Mutations in a nanobody against a 2'-5' RNA ligase family protein

The target is a 2'-5' RNA ligase family protein from Actinomycetes.

Target sequence: MHPGHSVLQVPVPQLEYFVRARTEHYDPSYLSADTAHVHAHVTALGPFVAELTSDVDRRVAAIAAETPAFDFVLERVGRFADGIIHLVPEPDEPFRKLTARLAAEFPEHPPYAGRYADVAPHLTLDLLSPDVTEASTLALLDGVLPARCRATRLDLAWYQPHATGVLQSWRLA

Starting nanobody, numbered sequentially along the chain: QLQLVESGGGLVQAGGSMRLSCAASRNIMIMNMGWHRQAPGKQRELVAKIFVGGTDYADSVKGRFTISRDNTKNTVYLQMNSLKVEDTAVYYCAAFDAFTHGEYWGQGTQVTVSS

Computed backbone of the complex, before any changes:
Amino acid sequence: MHPGHSVLQVPVPQLEYFVRARTEHYDPSYLSADTAHVHAHVTALGPFVAELTSDVDRRVAAIAAETPAFDFVLERVGRFADGIIHLVPEPDEPFRKLTARLAAEFPEHPPYAGRYADVAPHLTLDLLSPDVTEASTLALLDGVLPARCRATRLDLAWYQPHATGVLQSWRLA
Amino acid sequence: QLQLVESGGGLVQAGGSMRLSCAASRNIMIMNMGWHRQAPGKQRELVAKIFVGGTDYADSVKGRFTISRDNTKNTVYLQMNSLKVEDTAVYYCAAFDAFTHGEYWGQGTQVTVSS
């Protein structure tokens, strides 16, 4: 078993302040010292490879090069049945296409390891608890939402206690 | 690192009961935790999961199995009642971290239900 895992993700710097604070709250060992790492993200495919080989690099690069950069808005706060409080990117179609292309290229790495049948694109904000709800989360984002964002790159993030960072980045077209 | 260790498995007669435990090496309060099983020659399947918002069960075990947790002991339990021969499998504890997409598995504990 590797000491960590990787995720292909689209960084969302506008929400970094929020997501970084929640990461610190839940487990500060996952705070990254790598200034290239943006904790706030929309997952494109994860968990992914345990090692970045030149073959994987070329295959991801090809998909990124064929994916036009795109705009999206984060405004709606949602909650999954398992208590994950999140933002819903609108439109979400470009994210769905990106994930579909990646999943088809890497069938050995199904989205969320096959744990969920269909997961809509989202940005995880927080977890439901007695003190944390959709309403309280929305209130904390006053003045930030709607966030007008642009997806311009795909990051291969590595998640490991005390060693979280970015292994590689690819520009979108 | 999160380490998960299962215990409580063994041999039991059909119709009997058994309680599995999963001890975690650190705080699991915010994790989506679950039990999976793999019978000989079959794919691993979800049995039960527990999260902040509730629980969920495979149809084949609903009404017979109960998942619970004790956050003060960092332990998840699976109470298995009315056991059937078809429940024979290796049972694995699993955890999922929604922020990092980390997936952690225990080594498994054998449950054998005899007729």
């Amino acid at each position: 078993m590797h000491p960590g895992h990787s995720v292909l993700q689209v960084p969302v710097p506008q929400l970094e302040y929020f997501v970084r604070a929640r990461t610190e709250h839940y487990d500060p060992s996952y705070l990254s010292a790598d200034t290239a790492h943006v904790h706030a993200h929309v997952t494109a495919l994860g968990p992914f490879v345990a090692e970045l080989t030149s073959d994987v690099d070329r295959r991801v690069a090809a998909i990124a090069a064929e994916t036009p950069a795109f705009d999206f808005v984060l405004e709606r706060v949602g909650r999954f049945a398992d208590g994950i409080i999140h933002l819903v990117p609108e439109p979400d179609e470009p994210f769905r296409k990106l994930t579909a292309r990646l999943a088809a290229e890497f069938p050995e790495h199904p989205p969320y390891a096959g744990r969920y049948a269909d997961v809509a694109p989202h940005l995880t904000l927080d977890l439901l608890s007695p003190d944390v709800t959709e309403a309280s989360t929305l209130a904390l984002l006053d003045g930030v939402l709607p966030a007008r964002c642009r997806a311009t790159r795909l990051d291969l993030a590595w998640y490991q206690p005390h060693a979280t960072g970015v292994l590689q980045s690819w520009r979108l077209a | 690192q999160l380490q998960l260790v299962e215990s409580g498995g063994g041999l039991v007669q059909a119709g009997g009961s058994m309680r599995l435990s999963c001890a975690a090496s650190r705080n699991i309060m915010i994790m989506n935790m679950g039990w999976h099983r793999q019978a000989p020659g079959k794919q691993r399947e979800l049995v039960a999961k527990i999260f902040v918002g509730g629980t969920d069960y495979a149809d084949s075990v609903k009404g017979r199995f109960t998942i619970s947790r004790d956050n003060t002991k960092n332990t998840v339990y699976l109470q298995m009642n009315s056991l059937k021969v078809e429940d024979t499998a290796v049972y694995y504890c699993a955890a999922f971290d929604a922020f990092t997409h980390g997936e952690y598995w225990g080594q498994g504990t054998q449950v054998t239900v005899s007729s």

All the structures and outcomes here are computed rather than measured, so take them as plausible but untested predictions.

Round 1. We begin with F51R, using the starting design as our baseline. Phe51, in the binder's CDR2, rests against the target's Ala81 and Asp82. The mutation is predicted to diminish binding, and we keep the baseline. The variant has no reliably predicted position on the target, so we cannot say what the arginine touches. Evidently a nearby aspartate is not enough to make a long, positively charged side chain welcome.

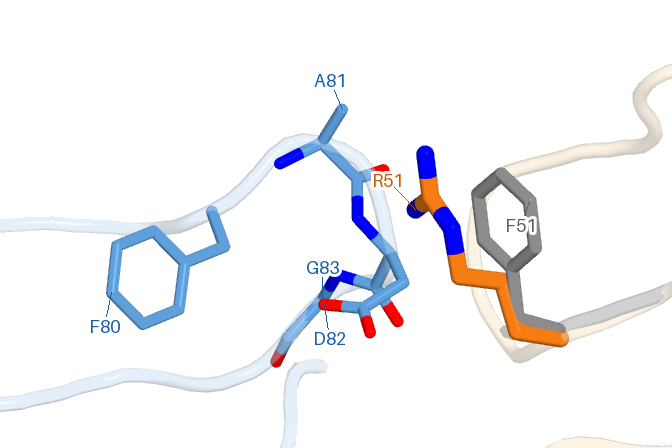
F51R laid onto the earlier design's pose, with the old side chain in gray, the new one in orange, and target residues Phe80, Ala81, Asp82 and Gly83 in blue. The close-ups each come from a single predicted structure, whose polar contacts are dashed; the discussion ignores those that don't recur across predictions.

Round 2. F51T replaces the same ring, beside the target's Ala81 and Asp82, with a small polar side chain. This variant comes out ahead in the prediction and becomes the baseline. Thr51 lies against Asp82 and hydrogen bonds to its backbone. Next door, binder Gly53 gains a backbone-to-backbone hydrogen bond with Asp82, and binder Val52 meets target Gly83 while leaving Leu128. The smaller residue probably lets CDR2 settle closely against the target's main chain, outweighing some packing lost elsewhere.

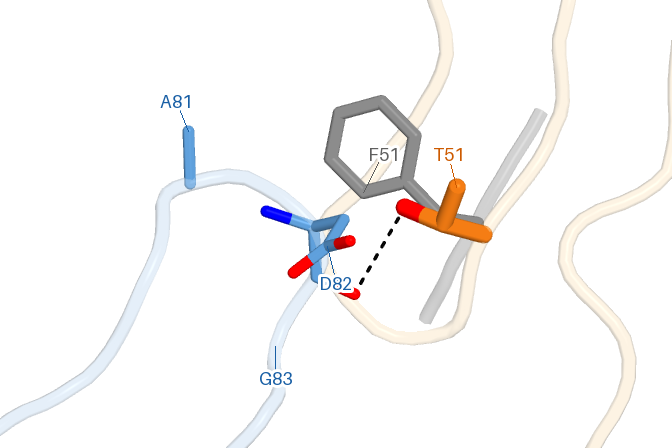
F51T beside target residues Ala81, Asp82 and Gly83.

Round 3. Now to CDR3, with F99R/T100M. Phe99 sits among the target's Tyr26, Thr124, Asp126 and Leu127, while Thr100 touches target Tyr30 and Tyr159 and hydrogen bonds through its backbone to His5. The pair scores far below the baseline and is dropped. No dependable model of the complex emerges. Putting a charge into the phenylalanine's largely nonpolar surroundings could be costly, but we cannot separate that from the methionine's effect.

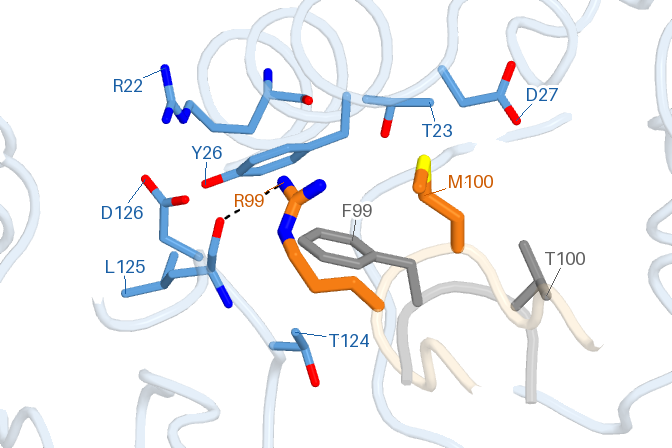
F99R/T100M with target residues including Arg22, Tyr26, Thr124 and Asp126.

Round 4. E103Y changes a CDR3 glutamate that forms a salt bridge with the target's Arg115. Predicted binding stays about level, so Glu103 remains. The tyrosine spreads across target Pro47, Tyr112, Ala113, Arg115 and Tyr116, and hydrogen bonds to the backbone of Tyr112. These gains may simply repay the lost salt bridge. Notice that touching more of the target need not improve a design.

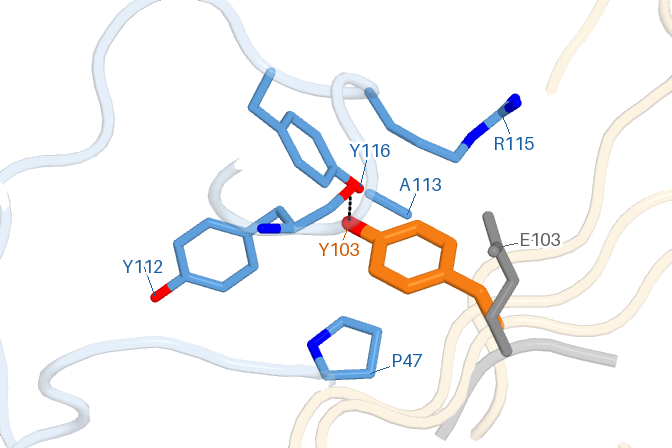
E103Y among target residues Pro47, Tyr112, Ala113, Arg115 and Tyr116.

Round 5. T100S removes a methyl group from the CDR3 threonine that contacts the target's Tyr30, Tyr159 and His5. The variant comes out behind in the prediction, and we keep threonine. Serine preserves the backbone hydrogen bond to His5 and the contact with Tyr30, but loses Tyr159, and neighboring binder contacts rearrange. The methyl likely fills space against that tyrosine and helps seat the loop.

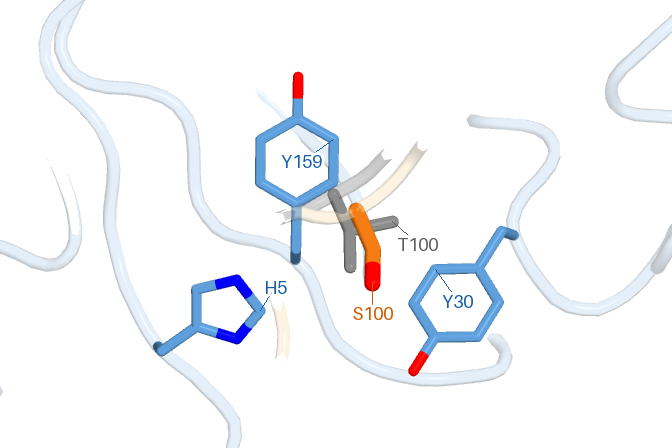
T100S with the target's His5, Tyr30 and Tyr159.

Round 6. Back in CDR2, T51I replaces the threonine that hydrogen bonds to the backbone of target Asp82. It is predicted to diminish binding sharply, so Thr51 stays. The variant's placement is too uncertain to read contacts from. Isoleucine is branched like threonine, but larger and without a hydroxyl. Taken with phenylalanine and arginine, it suggests that this position favors a side chain that is both small and able to hydrogen bond.

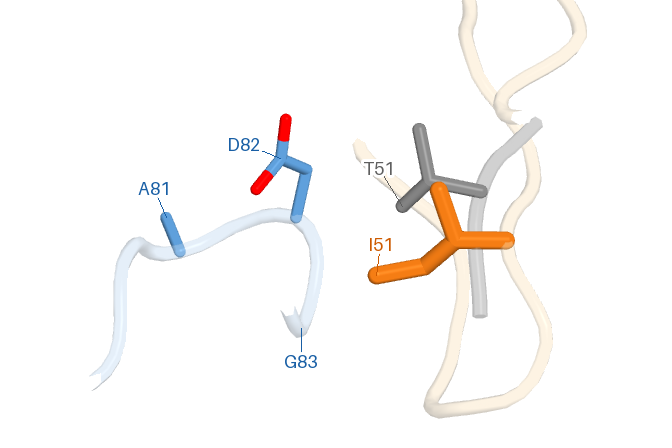
T51I next to the target's Ala81, Asp82 and Gly83.

Round 7. H101D alters a CDR3 histidine that lies against the target's Val7, Thr43 and Tyr112 and hydrogen bonds to Thr43. The mutation is predicted to boost binding, and we carry it forward. Asp101 keeps the hydrogen bond and contact with Thr43 while giving up the others. Elsewhere, binder Asn32 regains packing with target Asp82, and binder Phe99 with target Arg22. A compact hydrogen bond acceptor may fit here more easily than a ring, though the contacts do not fully explain the gain.

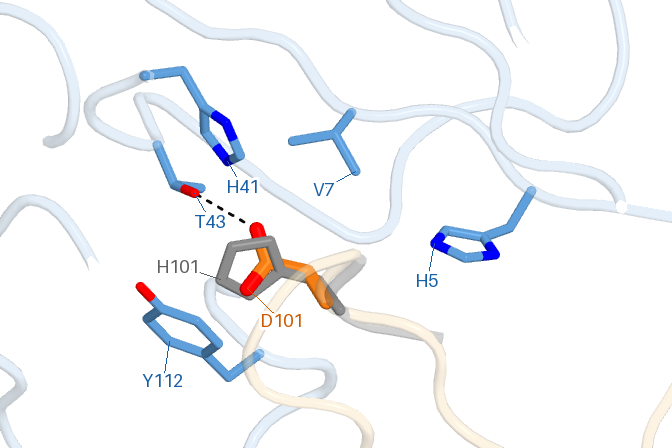
H101D surrounded by target residues His5, Val7, His41, Thr43 and Tyr112.

Round 8. Consider F99W/T100S. Phe99 now touches the target's Arg22, Tyr26 and the strand from Thr124 to Leu127, and Thr100 still meets target His5, Tyr30 and Tyr159. The pair falls far behind in the prediction, and neither mutation is kept. Tryptophan retains most of the ring's partners but loses Leu125, while serine loses Tyr30. T100S was already unfavorable alone on an earlier baseline, so the larger ring may add strain, but its share is uncertain.

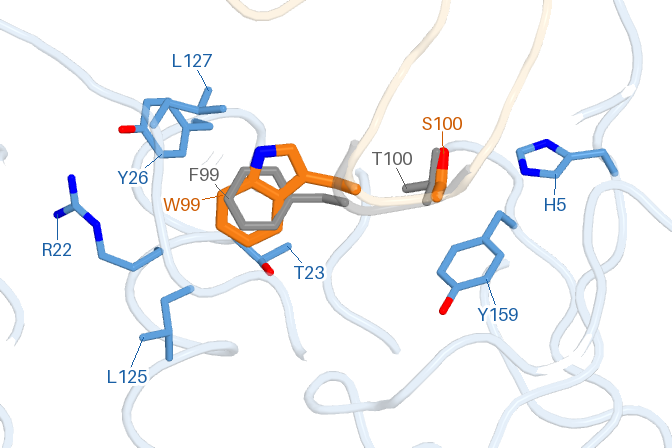
F99W/T100S with target residues including His5, Arg22, Tyr26, Leu127 and Tyr159.

Round 9. N32R takes us to CDR1, where Asn32 touches and hydrogen bonds to the target's Asp82. It scores below the baseline and is set aside. Arginine does form a salt bridge with Asp82, and it reaches target Tyr116 too. Those contacts do not account for the decline; perhaps confining and desolvating such a long side chain costs more than the charge pair returns.

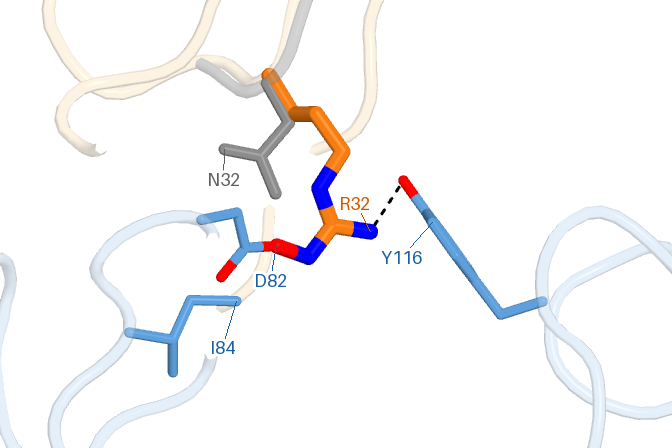
N32R near target residues Asp82, Ile84 and Tyr116.

Round 10. F96D puts an acid in place of the CDR3 ring that leans on the target's Tyr112 and Arg115. Predicted binding is greatly diminished, and Phe96 stays. Aspartate makes a salt bridge with Arg115 but loses Tyr112. Over in CDR2, Thr51 and Gly53 also lose their hydrogen bonds to target Asp82. The ring probably supplies packing that helps position the whole binder, which a salt bridge does not replace.

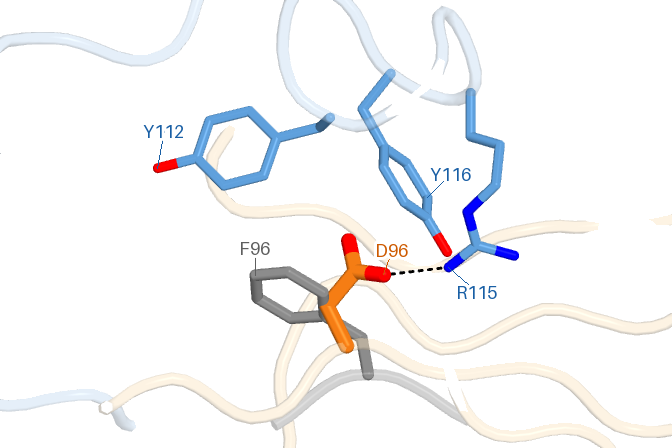
F96D facing the target's Tyr112, Arg115 and Tyr116.

Round 11. F99H changes only the ring nestled against target Arg22, Tyr26 and Thr124 through Leu127. The variant scores far below the baseline, so we retain phenylalanine. Histidine holds on to just Tyr26 and Leu127. The likely lesson is that a smaller, more polar ring fills this site poorly. A preference for phenylalanine's size and nonpolar character would also fit the arginine and tryptophan variants, although each carried another mutation.

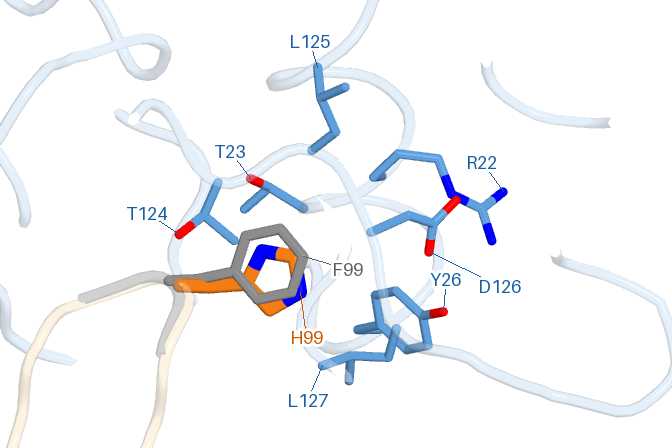
F99H with the target's Arg22, Thr23, Tyr26 and Thr124 through Leu127.

Round 12. N32S/A98L spans CDR1 and CDR3. Asn32 hydrogen bonds to the target's Asp82, and Ala98 touches the target's Ile84. Together the mutations score above the baseline, and both are adopted. Ser32 hydrogen bonds to target Arg115, and Leu98 covers Asp82 as well as Ile84. Binder Arg26 picks up target Ser29 and Pro161, though binder Phe99 and Asp101 shed some packing. Leucine may fill space that the smaller serine leaves beside Asp82, but we cannot credit either mutation alone.

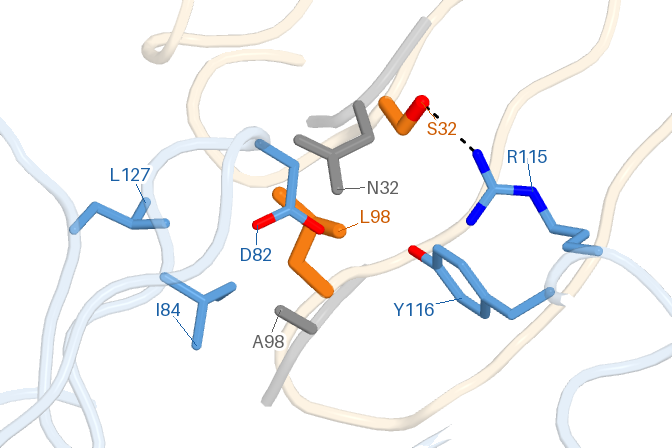
N32S/A98L among target residues Asp82, Ile84, Arg115, Tyr116 and Leu127.

Round 13. T51I/L98I changes the threonine bonded to the backbone of target Asp82 and the leucine resting on target Asp82 and Ile84. The prediction puts this pair far behind, and the baseline stands. Ile51 touches Asp82 without the hydrogen bond, while Ile98 keeps Ile84 and trades Asp82 for Leu127. Since T51I alone was very costly, it could explain this result, leaving the effect of L98I unresolved.

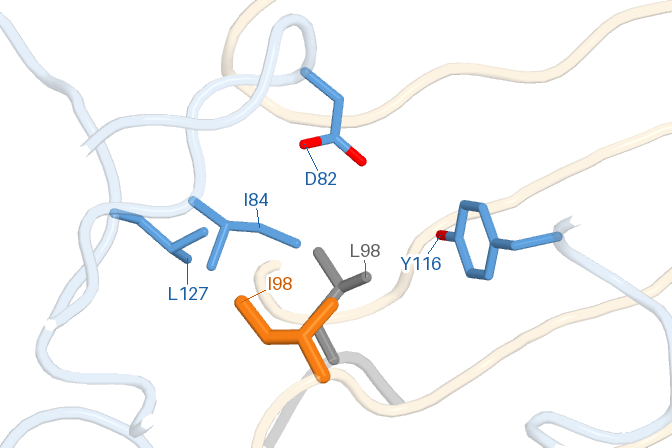
L98I beside the target's Asp82, Ile84, Tyr116 and Leu127.

Round 14. N27L replaces a CDR1 asparagine that hydrogen bonds to the backbone of target Tyr26. It is predicted to diminish binding substantially and is not kept. Leucine only grazes Tyr26, and the binder shifts on the target. Binder Arg26 loses target Ser29 and Pro161, and even Thr51 in CDR2 loses its bond to target Asp82. Asn27 seems to be a polar anchor whose influence extends beyond its own loop.

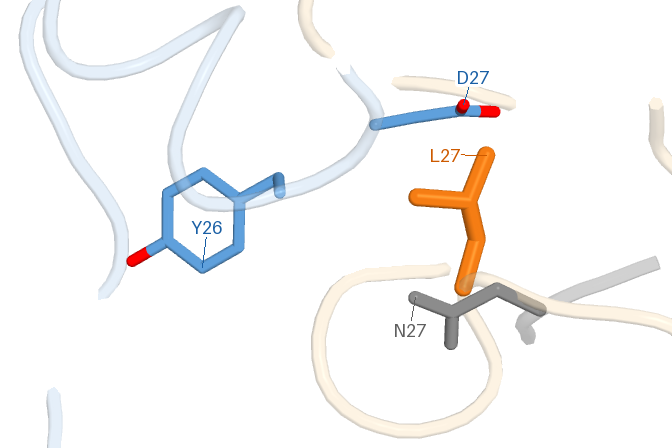
N27L next to target residues Tyr26 and Asp27.

Round 15. I30F enlarges another CDR1 residue, the isoleucine lying against target Tyr26. This one scores below the baseline, so Ile30 remains. The phenylalanine contacts target Asp27 instead of Tyr26. Exchanging an aromatic neighbor for a charged one is probably a poor bargain for a hydrophobic side chain.

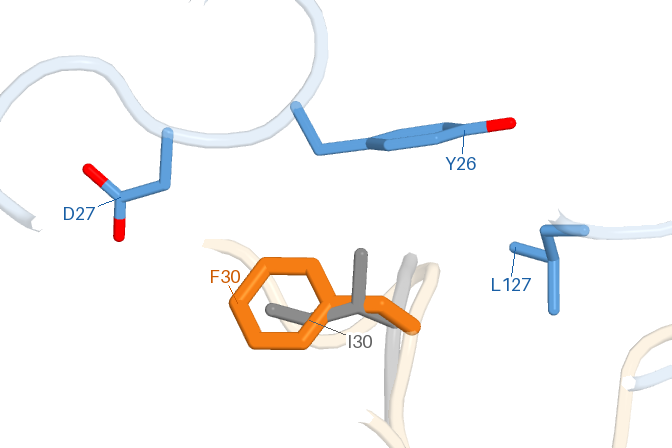
I30F with the target's Tyr26, Asp27 and Leu127.

Round 16. S32T adds a methyl group to the CDR1 serine that hydrogen bonds to target Arg115. The variant comes out behind in the prediction, and we stay with serine. Threonine loses that bond and only brushes the target's Asp82 and Tyr116. Its branch may turn the hydroxyl away from Arg115. Alongside the arginine result, this suggests that added bulk is unhelpful at position 32.

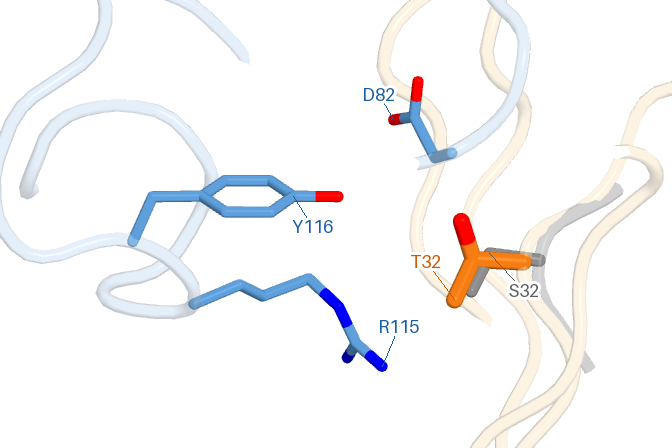
S32T near target residues Asp82, Arg115 and Tyr116.

Round 17. M31Y changes a CDR1 methionine that has no consistent contact with the target. It scores about even with the baseline, and Met31 is retained. The tyrosine makes only glancing contact with target Tyr30, which binder Thr100 no longer packs against. Gains elsewhere, including a hydrogen bond from binder Tyr104 to target His5, may offset that loss.

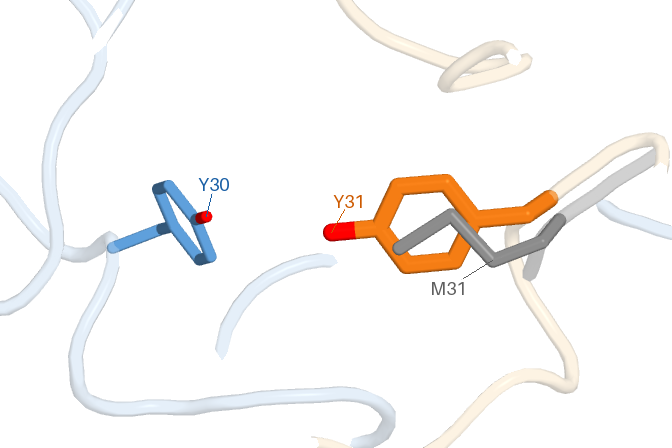
M31Y beside the target's Tyr30.

The best design in the series is therefore the baseline from round 12, carrying N32S/F51T/A98L/H101D. It comes out far ahead of the starting nanobody in the prediction, and its interface is modelled with confidence.

Final sequence: QLQLVESGGGLVQAGGSMRLSCAASRNIMIMSMGWHRQAPGKQRELVAKITVGGTDYADSVKGRFTISRDNTKNTVYLQMNSLKVEDTAVYYCAAFDLFTDGEYWGQGTQVTVSS

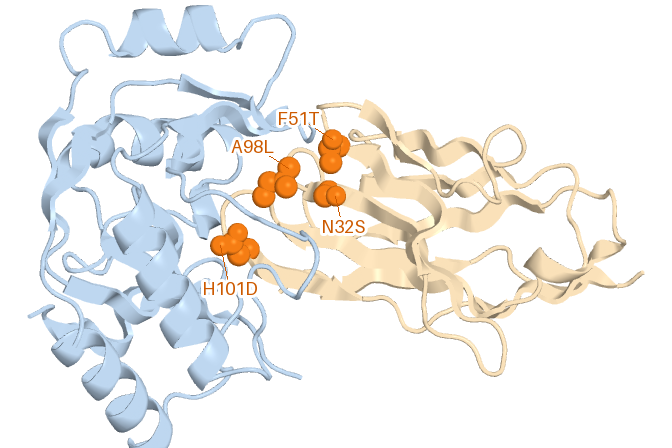
The whole final complex, with the target in pale blue, the binder in pale orange, and side chains that differ from the start as orange spheres.

So what does this target want from a binder? The predictions favor a CDR3 with closely fitted side chains: phenylalanine at 99 against the target's Tyr26 and the strand around Leu127, and phenylalanine at 96 against its Tyr112 and Arg115. They favor threonine at 100, reaching target His5, Tyr30 and Tyr159, and aspartate over histidine at 101, hydrogen bonded to target Thr43.

Around the target's Asp82, the predictions favor a small hydrogen bonding threonine at binder position 51, with Gly53 pairing backbone to backbone. Serine at 32 and leucine at 98 are supported as a pair. In CDR1, they favor keeping Asn27 bonded to the backbone of target Tyr26 and Ile30 packed against that residue. Binder positions 31 and 103 accept tyrosine without a clear benefit.

The predictions argue against nonpolar replacements at 27 and 51, extra bulk at 30 and 32, trimming Thr100, and exchanging the phenylalanines at 96 and 99. They also caution against adding a charge simply because an opposite one is near: the new salt bridges from positions 32 and 96 both form in the models, and both come with weaker predicted binding.